The target was phosphoribosyl-ATP pyrophosphatase from Pseudomonas savastanoi pv. phaseolicola.

Target sequence: MTDTLSRLAEVLESRKDAAADSSYVASLYHKGLNKILEKLGEESIETIIAAKDAAVSGDCSDVIYETADLWFHSMVMLAALGQHPQAVLDELDRRFGLSGHAEKAARTAE

Starting nanobody, numbered sequentially along the chain: QVQLVESGGGLAKPGGSLRLSCVATGTIRKISTMGWYRQAPGKDRELVAEITKLGITKYADSVKGRFTISRDDAKNAVYLQMSDLKSEDTAVYYCNIEARLINRPPFGFQDYWGQGTRVTVSS

In silico complex, binder last:
């Protein structure tokens, strides 16, 4: 996991015990999972719109912005469910292992 | 900087109609949920209606079937069409938005409130 994602995961965990009015994240935990999921759905749509606009304009700054919001709210969802983003990375690594084992074995035989 | 300007309040007779408007201006990057709240004298502020970016609406039970919320994202505006007004609807009505500002680095949205517009329903 990158330093940025690890730092964000630590911040999100630390906000679970914070007062609801102390930060946006603390307010989301207080409001509950359904509010977090509502925000996640909105950011998914914003990301799609930004990507379609970028395909026409050639400017990807908004798609990067909305993708960051999408990742952020995904991580809030995971934290609210007692999960860490590393669990997602472990799942992706497992999928790489299923195909990467074969590729790595072939590369090592060289 | 965000400024919310409500309009459309005033005096109505029971059974009448009013349409509230709220236009948001300022350094707004995007708006998520928009809504209307009201506060009668001596009571707490209560949700009247809200509408999400995806168009999902929520209404207080006391106004269902009589009030309709809508939004116009091109104008950063939210509207409340009030029909079949009752004396119980007398209150100051406040516009609320959840918004992100341009050049604000923290993750997340903040709530912004209008100054309020008075609605009086009396015979």
């Amino acid at each position: 996991m990158t330093d940025t994602l690890s730092r964000l995961a630590e911040v999100l965990e630390s906000r679970k015990d914070a007062a609801a009015d102390s930060s946006y994240v603390a307010s989301l935990y207080h409001k509950g999972l359904n509010k977090i999921l509502e925000k996640l759905g909105e950011e998914s749509i914003e990301t799609i719109i930004a990507a379609k606009d970028a395909a026409v304009s050639g400017d990807c700054s908004d798609v990067i912005y909305e993708t960051a919001d999408l990742w952020f709210h995904s991580m809030v969802m995971l934290a609210a469910l007692g999960q860490h983003p590393q669990a997602v990375l472990d799942e992706l690594d497992r999928r790489f292992g299923l195909s990467g084992h074969a590729e790595k074995a072939a590369r090592t035989a060289e | 900087q965000v400024q919310l300007v409500e309009s459309g309040g005033g005096l109505a007779k029971p059974g009448g109609s009013l349409r509230l408007s709220c236009v948001a201006t300022g350094t707004i990057r995007k708006i998520s949920t928009m809504g209307w709240y009201r506060q009668a004298p001596g009571k707490d502020r209560e949700l009247v209606a809200e509408i999400t970016k995806l168009g999902i609406t929520k209404y207080a039970d006391s106004v269902k079937g009589r009030f309709t919320i809508s939004r116009d994202d091109a104008k950063n505006a939210v509207y409340l069409q009030m029909s079949d007004l009752k004396s119980e609807d007398t209150a100051v009505y406040y516009c609320n938005i959840e918004a992100r500002l341009i050049n604000r680095p923290p993750f997340g949205f903040q709530d912004y409130w209008g100054q309020g517009t008075r609605v009086t329903v009396s015979s």

Every structure and binding outcome here was predicted by computation, and none was measured.

## Mutant 1

The binder received histidine in place of Arg29, serine in place of Thr33 and alanine in place of Phe109, and predicted binding fell sharply. In CDR1, Arg29 had formed a salt bridge with target Asp62 and rested against Tyr65, while Thr33 only grazed the target. In CDR3, Phe109 had covered target Tyr24. The mutant could not be placed reliably, but lost charge and aromatic surface were plausible causes. The starting nanobody remained the working design.

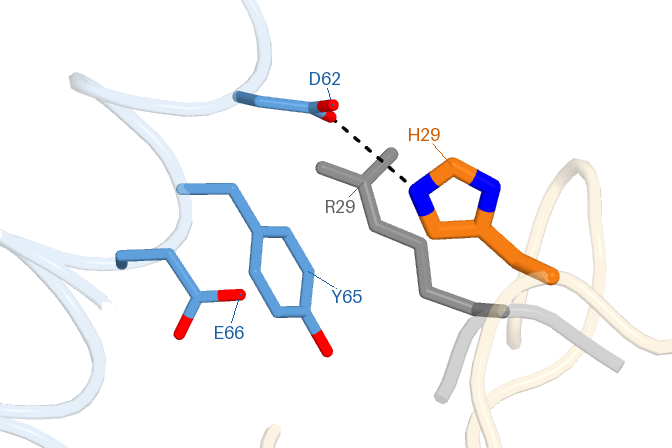
Histidine in place of Arg29 near target Asp62, Tyr65 and Glu66, with the old side chain gray, the new one orange and target residues blue. Here and below, any dashes link polar atoms that lie close in one sampled model; the text counts only contacts that most of the models share.

## Mutant 2

With histidine in place of Lys30 and tyrosine in place of Lys53, the mutant was classed as lower in predicted affinity. Binder Lys30 had reached into an acidic cluster of target Glu43, Glu66 and Asp69, and Lys53 in CDR2 had lain along Glu42 and paired with Glu46. No dependable pose emerged, though both replacements are largely uncharged and presumably suited this negative surface less well.

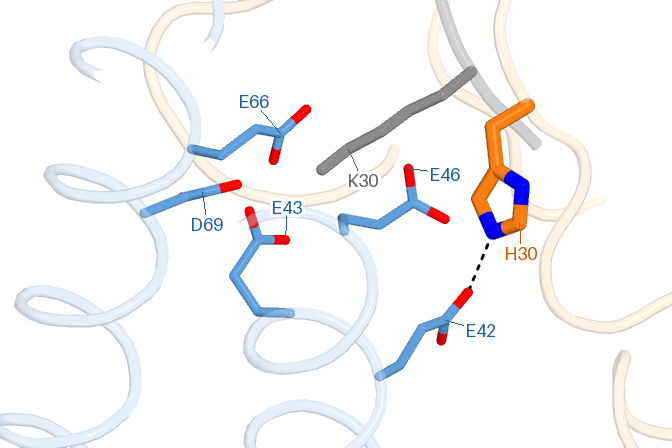
Histidine in place of Lys30, with target Glu43, Glu46, Glu66 and Asp69.

## Mutant 3

For the binder carrying serine in place of Arg29, threonine in place of Ser32 and leucine in place of Arg100, predicted association was strongly disfavored relative to the working design. Binder Ser32 had hydrogen-bonded to target Lys39 and Glu42, while Arg100 had hydrogen-bonded to Tyr65 and paired with Asp69. The new pose was uncertain, but removing both arginines probably left target Asp62 and Asp69 less well compensated.

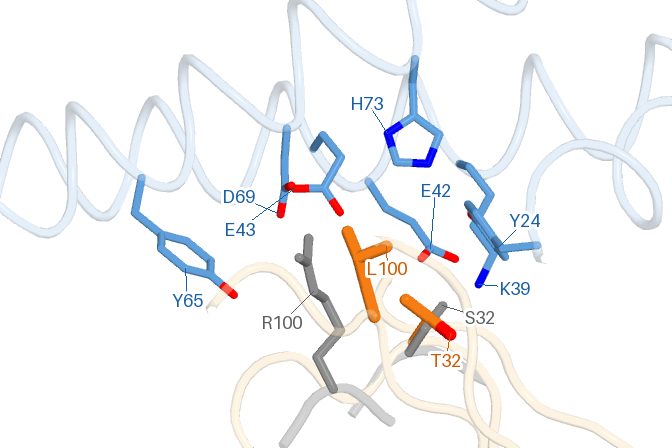
Leucine in place of Arg100 and threonine in place of Ser32, overlaid on the earlier pose near target Lys39, Glu42, Tyr65 and Asp69.

## Mutant 4

With phenylalanine in place of Leu54, tyrosine in place of Arg100 and lysine in place of Gly108, the modelled complex weakened greatly. Binder Leu54 had nestled against target Glu42 and Ile45, and Gly108 had just brushed Tyr24. Crowding at either site, or losing Arg100's charge, could have been responsible, but no reliable structure was available to decide.

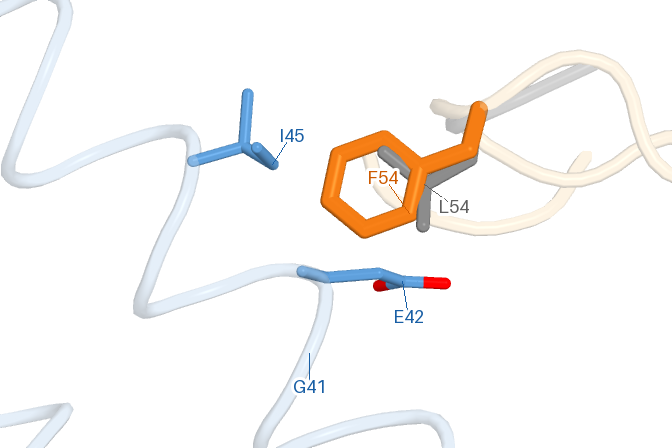
Phenylalanine in place of Leu54, overlaid on the earlier pose beside target Gly41, Glu42 and Ile45.

## Mutant 5

The binder was given histidine in place of Lys30 and methionine in place of Gly108, and a large predicted impairment followed. Its placement was again uncertain. Histidine is shorter than lysine and mostly neutral, so it seemed a poor partner for the target's acidic cluster, although added bulk near target Tyr24 may also have mattered.

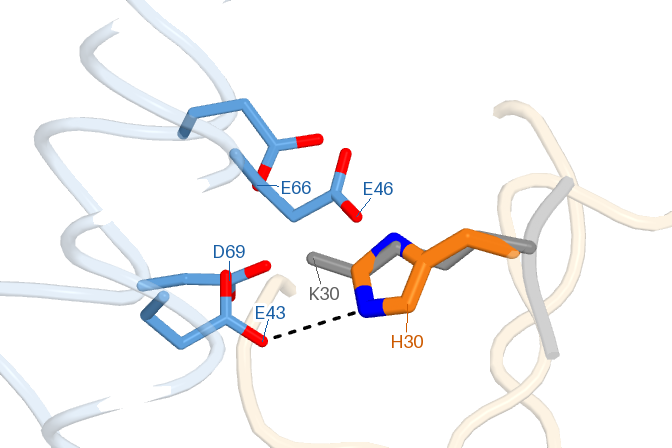
Histidine in place of Lys30, facing target Glu43, Glu46, Glu66 and Asp69.

## Mutant 6

Leucine in place of Lys53 and leucine in place of Phe109 together were classed as affinity-reducing in the prediction. Binder Leu53 touched target Glu42 and Glu46 but could not form a salt bridge, and Leu109 met Tyr24 and Lys39. Binder Glu98 lost its pairing with target Lys35. New contacts, from binder Thr33 to target Lys39 and from Arg100 to Tyr65, apparently did not compensate.

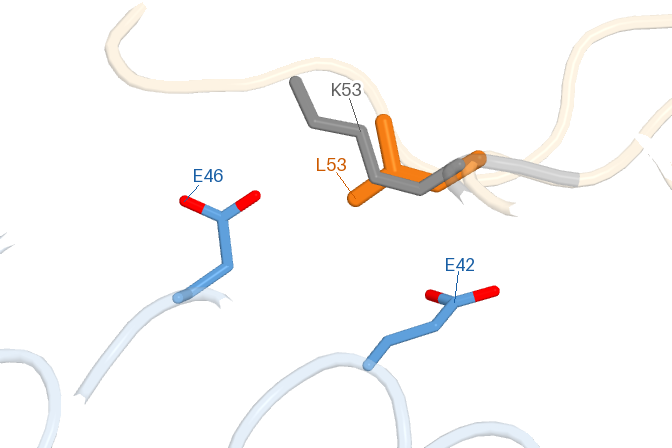
Leucine in place of Lys53, beside target Glu42 and Glu46.

## Mutant 7

For the binder with aspartate in place of Thr33, threonine in place of Ile56 and proline in place of Arg104, predicted association was favored over the working design. Where Thr33 had hardly engaged, Asp33 formed salt bridges with target Lys35 and Lys39, despite the like charge of nearby Glu42. Binder positions 56 and 104 had no steady contacts before or after, making aspartate the likeliest, though unproven, contributor. The gain came even as binder Lys53 lost target Glu46 and Glu98 lost Lys35. All three mutations entered the working design.

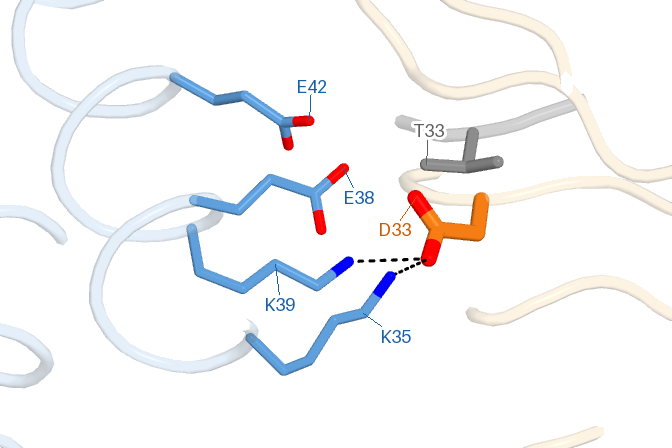
Aspartate in place of Thr33, among target Lys35, Glu38, Lys39 and Glu42.

## Mutant 8

Owing to tryptophan in place of Phe107 and isoleucine in place of Phe109, the predicted complex became much weaker. Binder Phe107 had sat against target Leu8 and Phe72, whereas the larger tryptophan touched Leu8 and Val11 and left Phe72. Ile109 still reached target Tyr24, but without an aromatic face, and binder Ser32 lost its hydrogen bond to Lys39. Hydrophobic character alone seemed insufficient here.

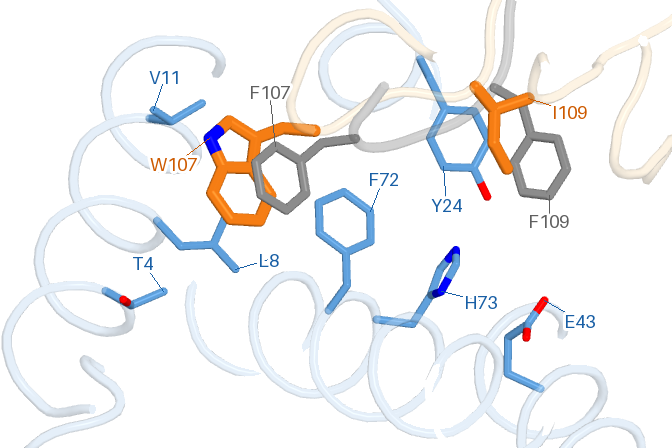
Tryptophan in place of Phe107 and isoleucine in place of Phe109, near target Leu8, Val11, Tyr24 and Phe72.

## Mutant 9

The binder took aspartate in place of Glu98 and isoleucine in place of Phe109, and predicted binding declined. Glu98 had bridged target Lys31 and Lys39; the shorter aspartate kept only Lys39 and leaned on Tyr24. Ile109 touched target Tyr24 and Phe72, while binder Phe107 moved from Phe72 toward Val11. Binder Arg100 gained a salt bridge to target Glu43, and Leu101 a backbone hydrogen bond to Tyr65, yet the rearranged loop apparently fitted less well.

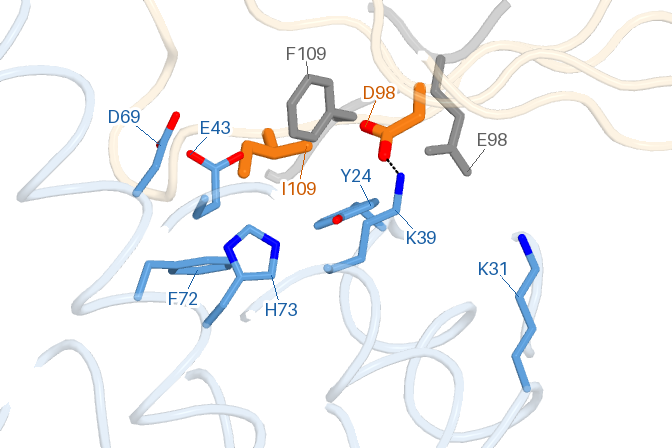
Isoleucine in place of Phe109 and aspartate in place of Glu98, with target Tyr24, Lys31, Lys39 and Phe72.

## Mutant 10

The combination of leucine in place of Ser32, asparagine in place of Arg100 and arginine in place of Gly108 was classed as strongly reducing predicted affinity. No trustworthy pose was found. Leucine lacks the hydroxyl with which serine could bond to target Lys39, and asparagine cannot form a salt bridge with Asp69. A new positive charge at binder position 108, near target Tyr24 and Phe72, did not rescue the mutant.

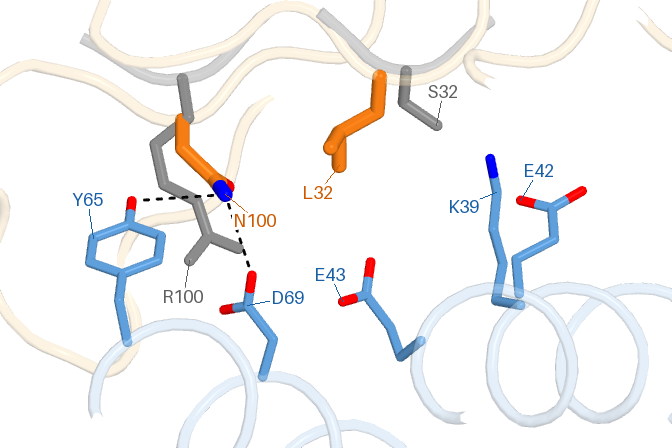
Asparagine in place of Arg100 and leucine in place of Ser32, near target Lys39, Glu42, Tyr65 and Asp69.

## Mutant 11

With valine in place of Arg29, glutamine in place of Glu98 and isoleucine in place of Phe109, modelled association was heavily disfavored against the working design. The mutations removed the charges that had paired with target Asp62, Lys31 and Lys39, along with the ring that had met Tyr24. The pose was unresolved, and no single mutation could be blamed.

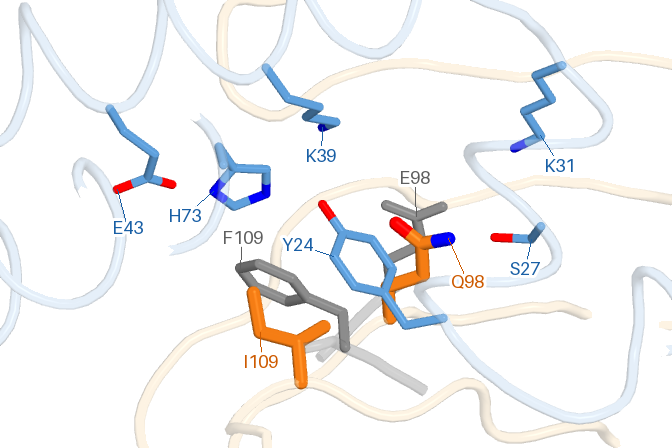
Glutamine in place of Glu98 and isoleucine in place of Phe109, near target Tyr24, Lys31 and Lys39.

## Mutant 12

Owing to glycine in place of Thr52 and isoleucine in place of Phe107, the predicted complex strengthened. Binder Ile107 kept target Phe72 while letting go of Leu8. Gly52, like threonine, only skirted target Glu38 and Glu42, but neighboring Lys53 gained a backbone hydrogen bond to Glu42, perhaps because glycine let CDR2 settle closer. This came despite binder Asp33 nearing the like-charged target Glu38 and Glu98 losing Lys39. Both mutations were carried forward.

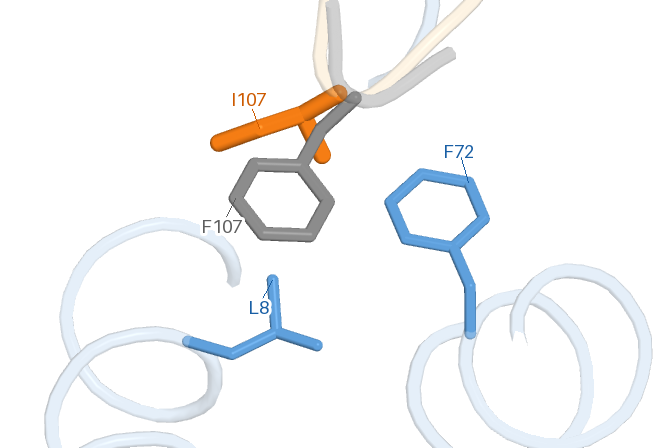
Isoleucine in place of Phe107, beside target Leu8 and Phe72.

## Mutant 13

The binder was changed to threonine in place of Asp33 and lysine in place of Arg100, and predicted binding dropped steeply. Thr33 offered only a hydrogen bond to target Lys39, where aspartate had paired with Lys35 and Lys39. Lys100 kept the salt bridge to target Asp69 but lost Tyr65, suggesting that arginine's flat, hydrogen-bonding tip supplied more than charge. Binder Glu98 regained target Lys39 and Phe109 reached His73, without offsetting the losses.

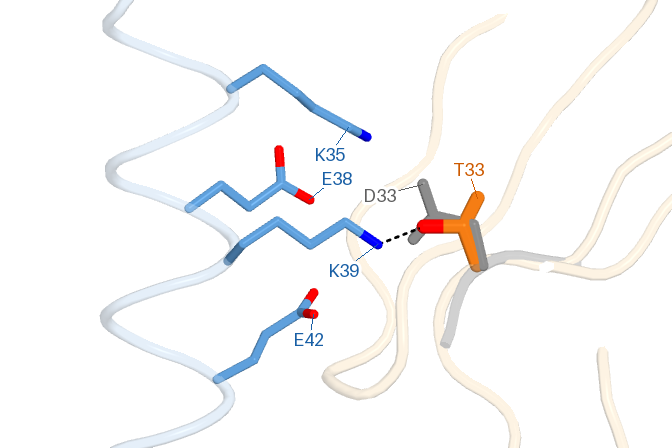
Threonine in place of Asp33, among target Lys35, Glu38, Lys39 and Glu42.

## Mutant 14

The mutant with threonine in place of Ser32, alanine in place of Gly52 and leucine in place of Phe109 was classed as far lower in predicted affinity. Binder Thr32 no longer hydrogen-bonded to target Lys39, although Glu98 paired with that lysine again. Ala52 added no contact, Lys53 lost its backbone bond to target Glu42, and Leu109 stayed on Tyr24. Even added methyl groups may have disturbed the close fit of CDR1 and CDR2.

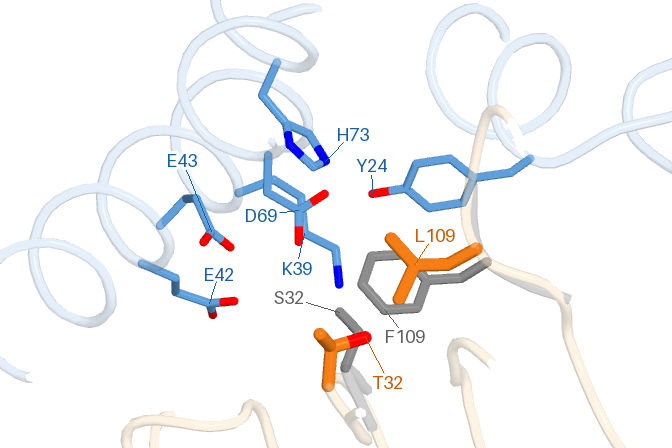
Leucine in place of Phe109 and threonine in place of Ser32, with target Tyr24, Lys39 and Glu42.

## Mutant 15

For the binder bearing methionine in place of Leu54, valine in place of Ile107 and leucine in place of Phe109, computed association fell far below that of the working design. Met54 and Leu109 kept their predecessors' partners, but Val107 traded target Phe72 for Val11. Binder Lys30 lost target Asp69, and Lys53 lost its Glu42 backbone bond and its Glu46 contact. Salt bridges appeared elsewhere, to target Glu66, Lys39 and Glu43, so extra charge pairs seemed no substitute for fit.

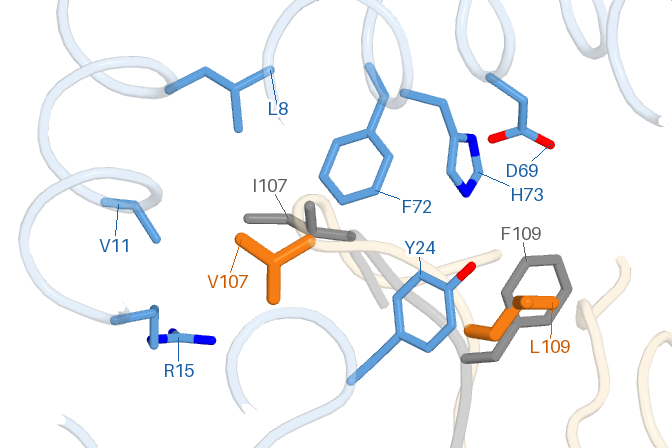
Valine in place of Ile107 and leucine in place of Phe109, near target Val11, Tyr24 and Phe72.

## Mutant 16

With glutamine in place of Glu98, arginine in place of Pro104 and valine in place of Pro106, the modelled complex grew stronger. Binder Gln98 still rested against target Tyr24 but gave up the salt bridge to Lys31, which binder Glu50 took over. Positions 104 and 106 made no steady contacts before or after. Removing prolines may have eased CDR3's shape, but the contacts did not clearly explain the gain. All three mutations were kept, restoring the original Arg104.

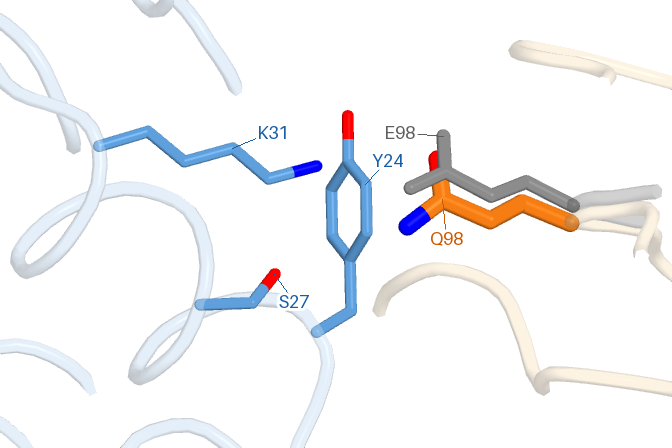
Glutamine in place of Glu98, near target Tyr24, Ser27 and Lys31.

## Mutant 17

The binder received glycine in place of Asp33, phenylalanine in place of Gly52 and isoleucine in place of Leu54, and predicted binding suffered badly. Gly33 abandoned target Lys35 and Lys39. Phe52 pressed against target Glu42, and Ile54 met Glu42 and Ile45. Meanwhile binder Glu50, Lys53 and Thr56 lost contacts with target Lys31, Glu42 and Glu38 respectively, suggesting that the bulky ring displaced CDR2. Gains at target Glu46 and Leu8 were not enough.

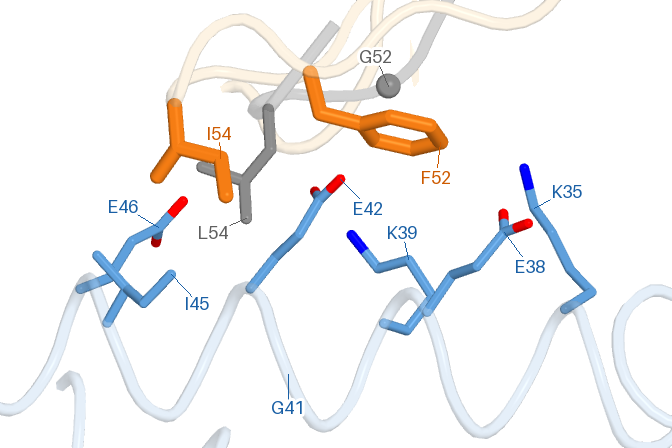
Isoleucine in place of Leu54 and phenylalanine in place of Gly52, near target Glu38, Glu42 and Ile45.

## Mutant 18

Leucine in place of Arg29, valine in place of Arg100 and lysine in place of Phe109 were together classed as severely reducing predicted affinity. Binder Leu29 kept target Tyr65 but lost Asp62, while Val100 lost Asp69 and scarcely reached Tyr65. Lys109 lay along target Tyr24 and paired with Glu43, and binder Lys53 lost its packing against Glu42. The new salt bridge apparently could not replace those the arginines had made.

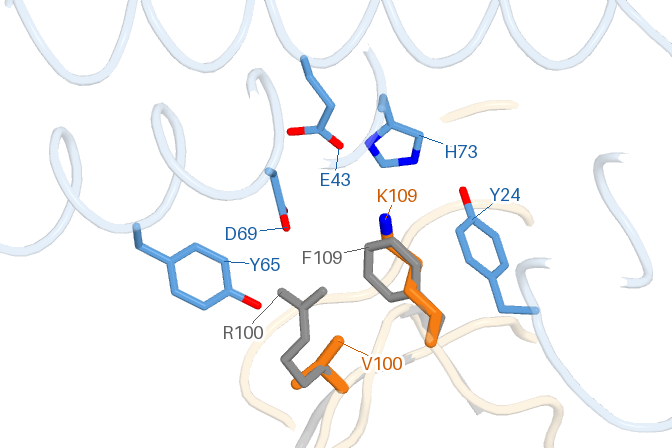
Lysine in place of Phe109 and valine in place of Arg100, with target Tyr24, Glu43, Tyr65 and Asp69.

## What the predictions favored

Mutant 16 was the best design overall, with a confidently modelled interface and far better predicted binding than the start. It had acquired Asp33, Gly52, Thr56, Gln98, Val106 and Ile107.

Final sequence: QVQLVESGGGLAKPGGSLRLSCVATGTIRKISDMGWYRQAPGKDRELVAEIGKLGTTKYADSVKGRFTISRDDAKNAVYLQMSDLKSEDTAVYYCNIQARLINRPVIGFQDYWGQGTRVTVSS

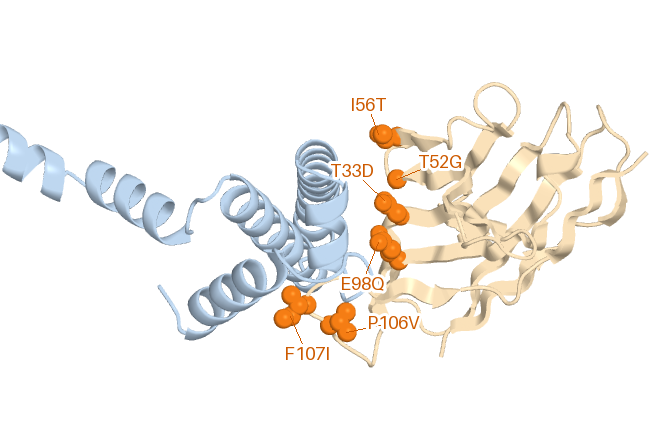
The final complex, with the target pale blue, the binder pale orange and side chains differing from the start as orange spheres.

Because mutations always came in groups, each preference was an inference. The predictions favored long, positive side chains against the target's acidic face: binder Arg29 at Asp62, Lys30 at Glu43, Glu66 and Asp69, and Arg100 at Asp69, all also touching Tyr65. Target Lys31, Lys35 and Lys39 suited acidic partners, supplied by binder Glu50 and Asp33, with a small hydroxyl at Ser32. With these in place, binder position 98 could be neutral.

Near target Glu42, the favored CDR2 had glycine at 52, with Lys53 and Leu54 lying against the helix and Thr56 touching Glu38. In CDR3, the predictions favored isoleucine at 107 against target Phe72 and phenylalanine at 109 against Tyr24. Changes to avoid were removing the charge at binder positions 29, 30, 33 or 100, enlarging positions 32, 52 or 108, moving residue 107 off target Phe72, and replacing Phe109 with a nonaromatic residue.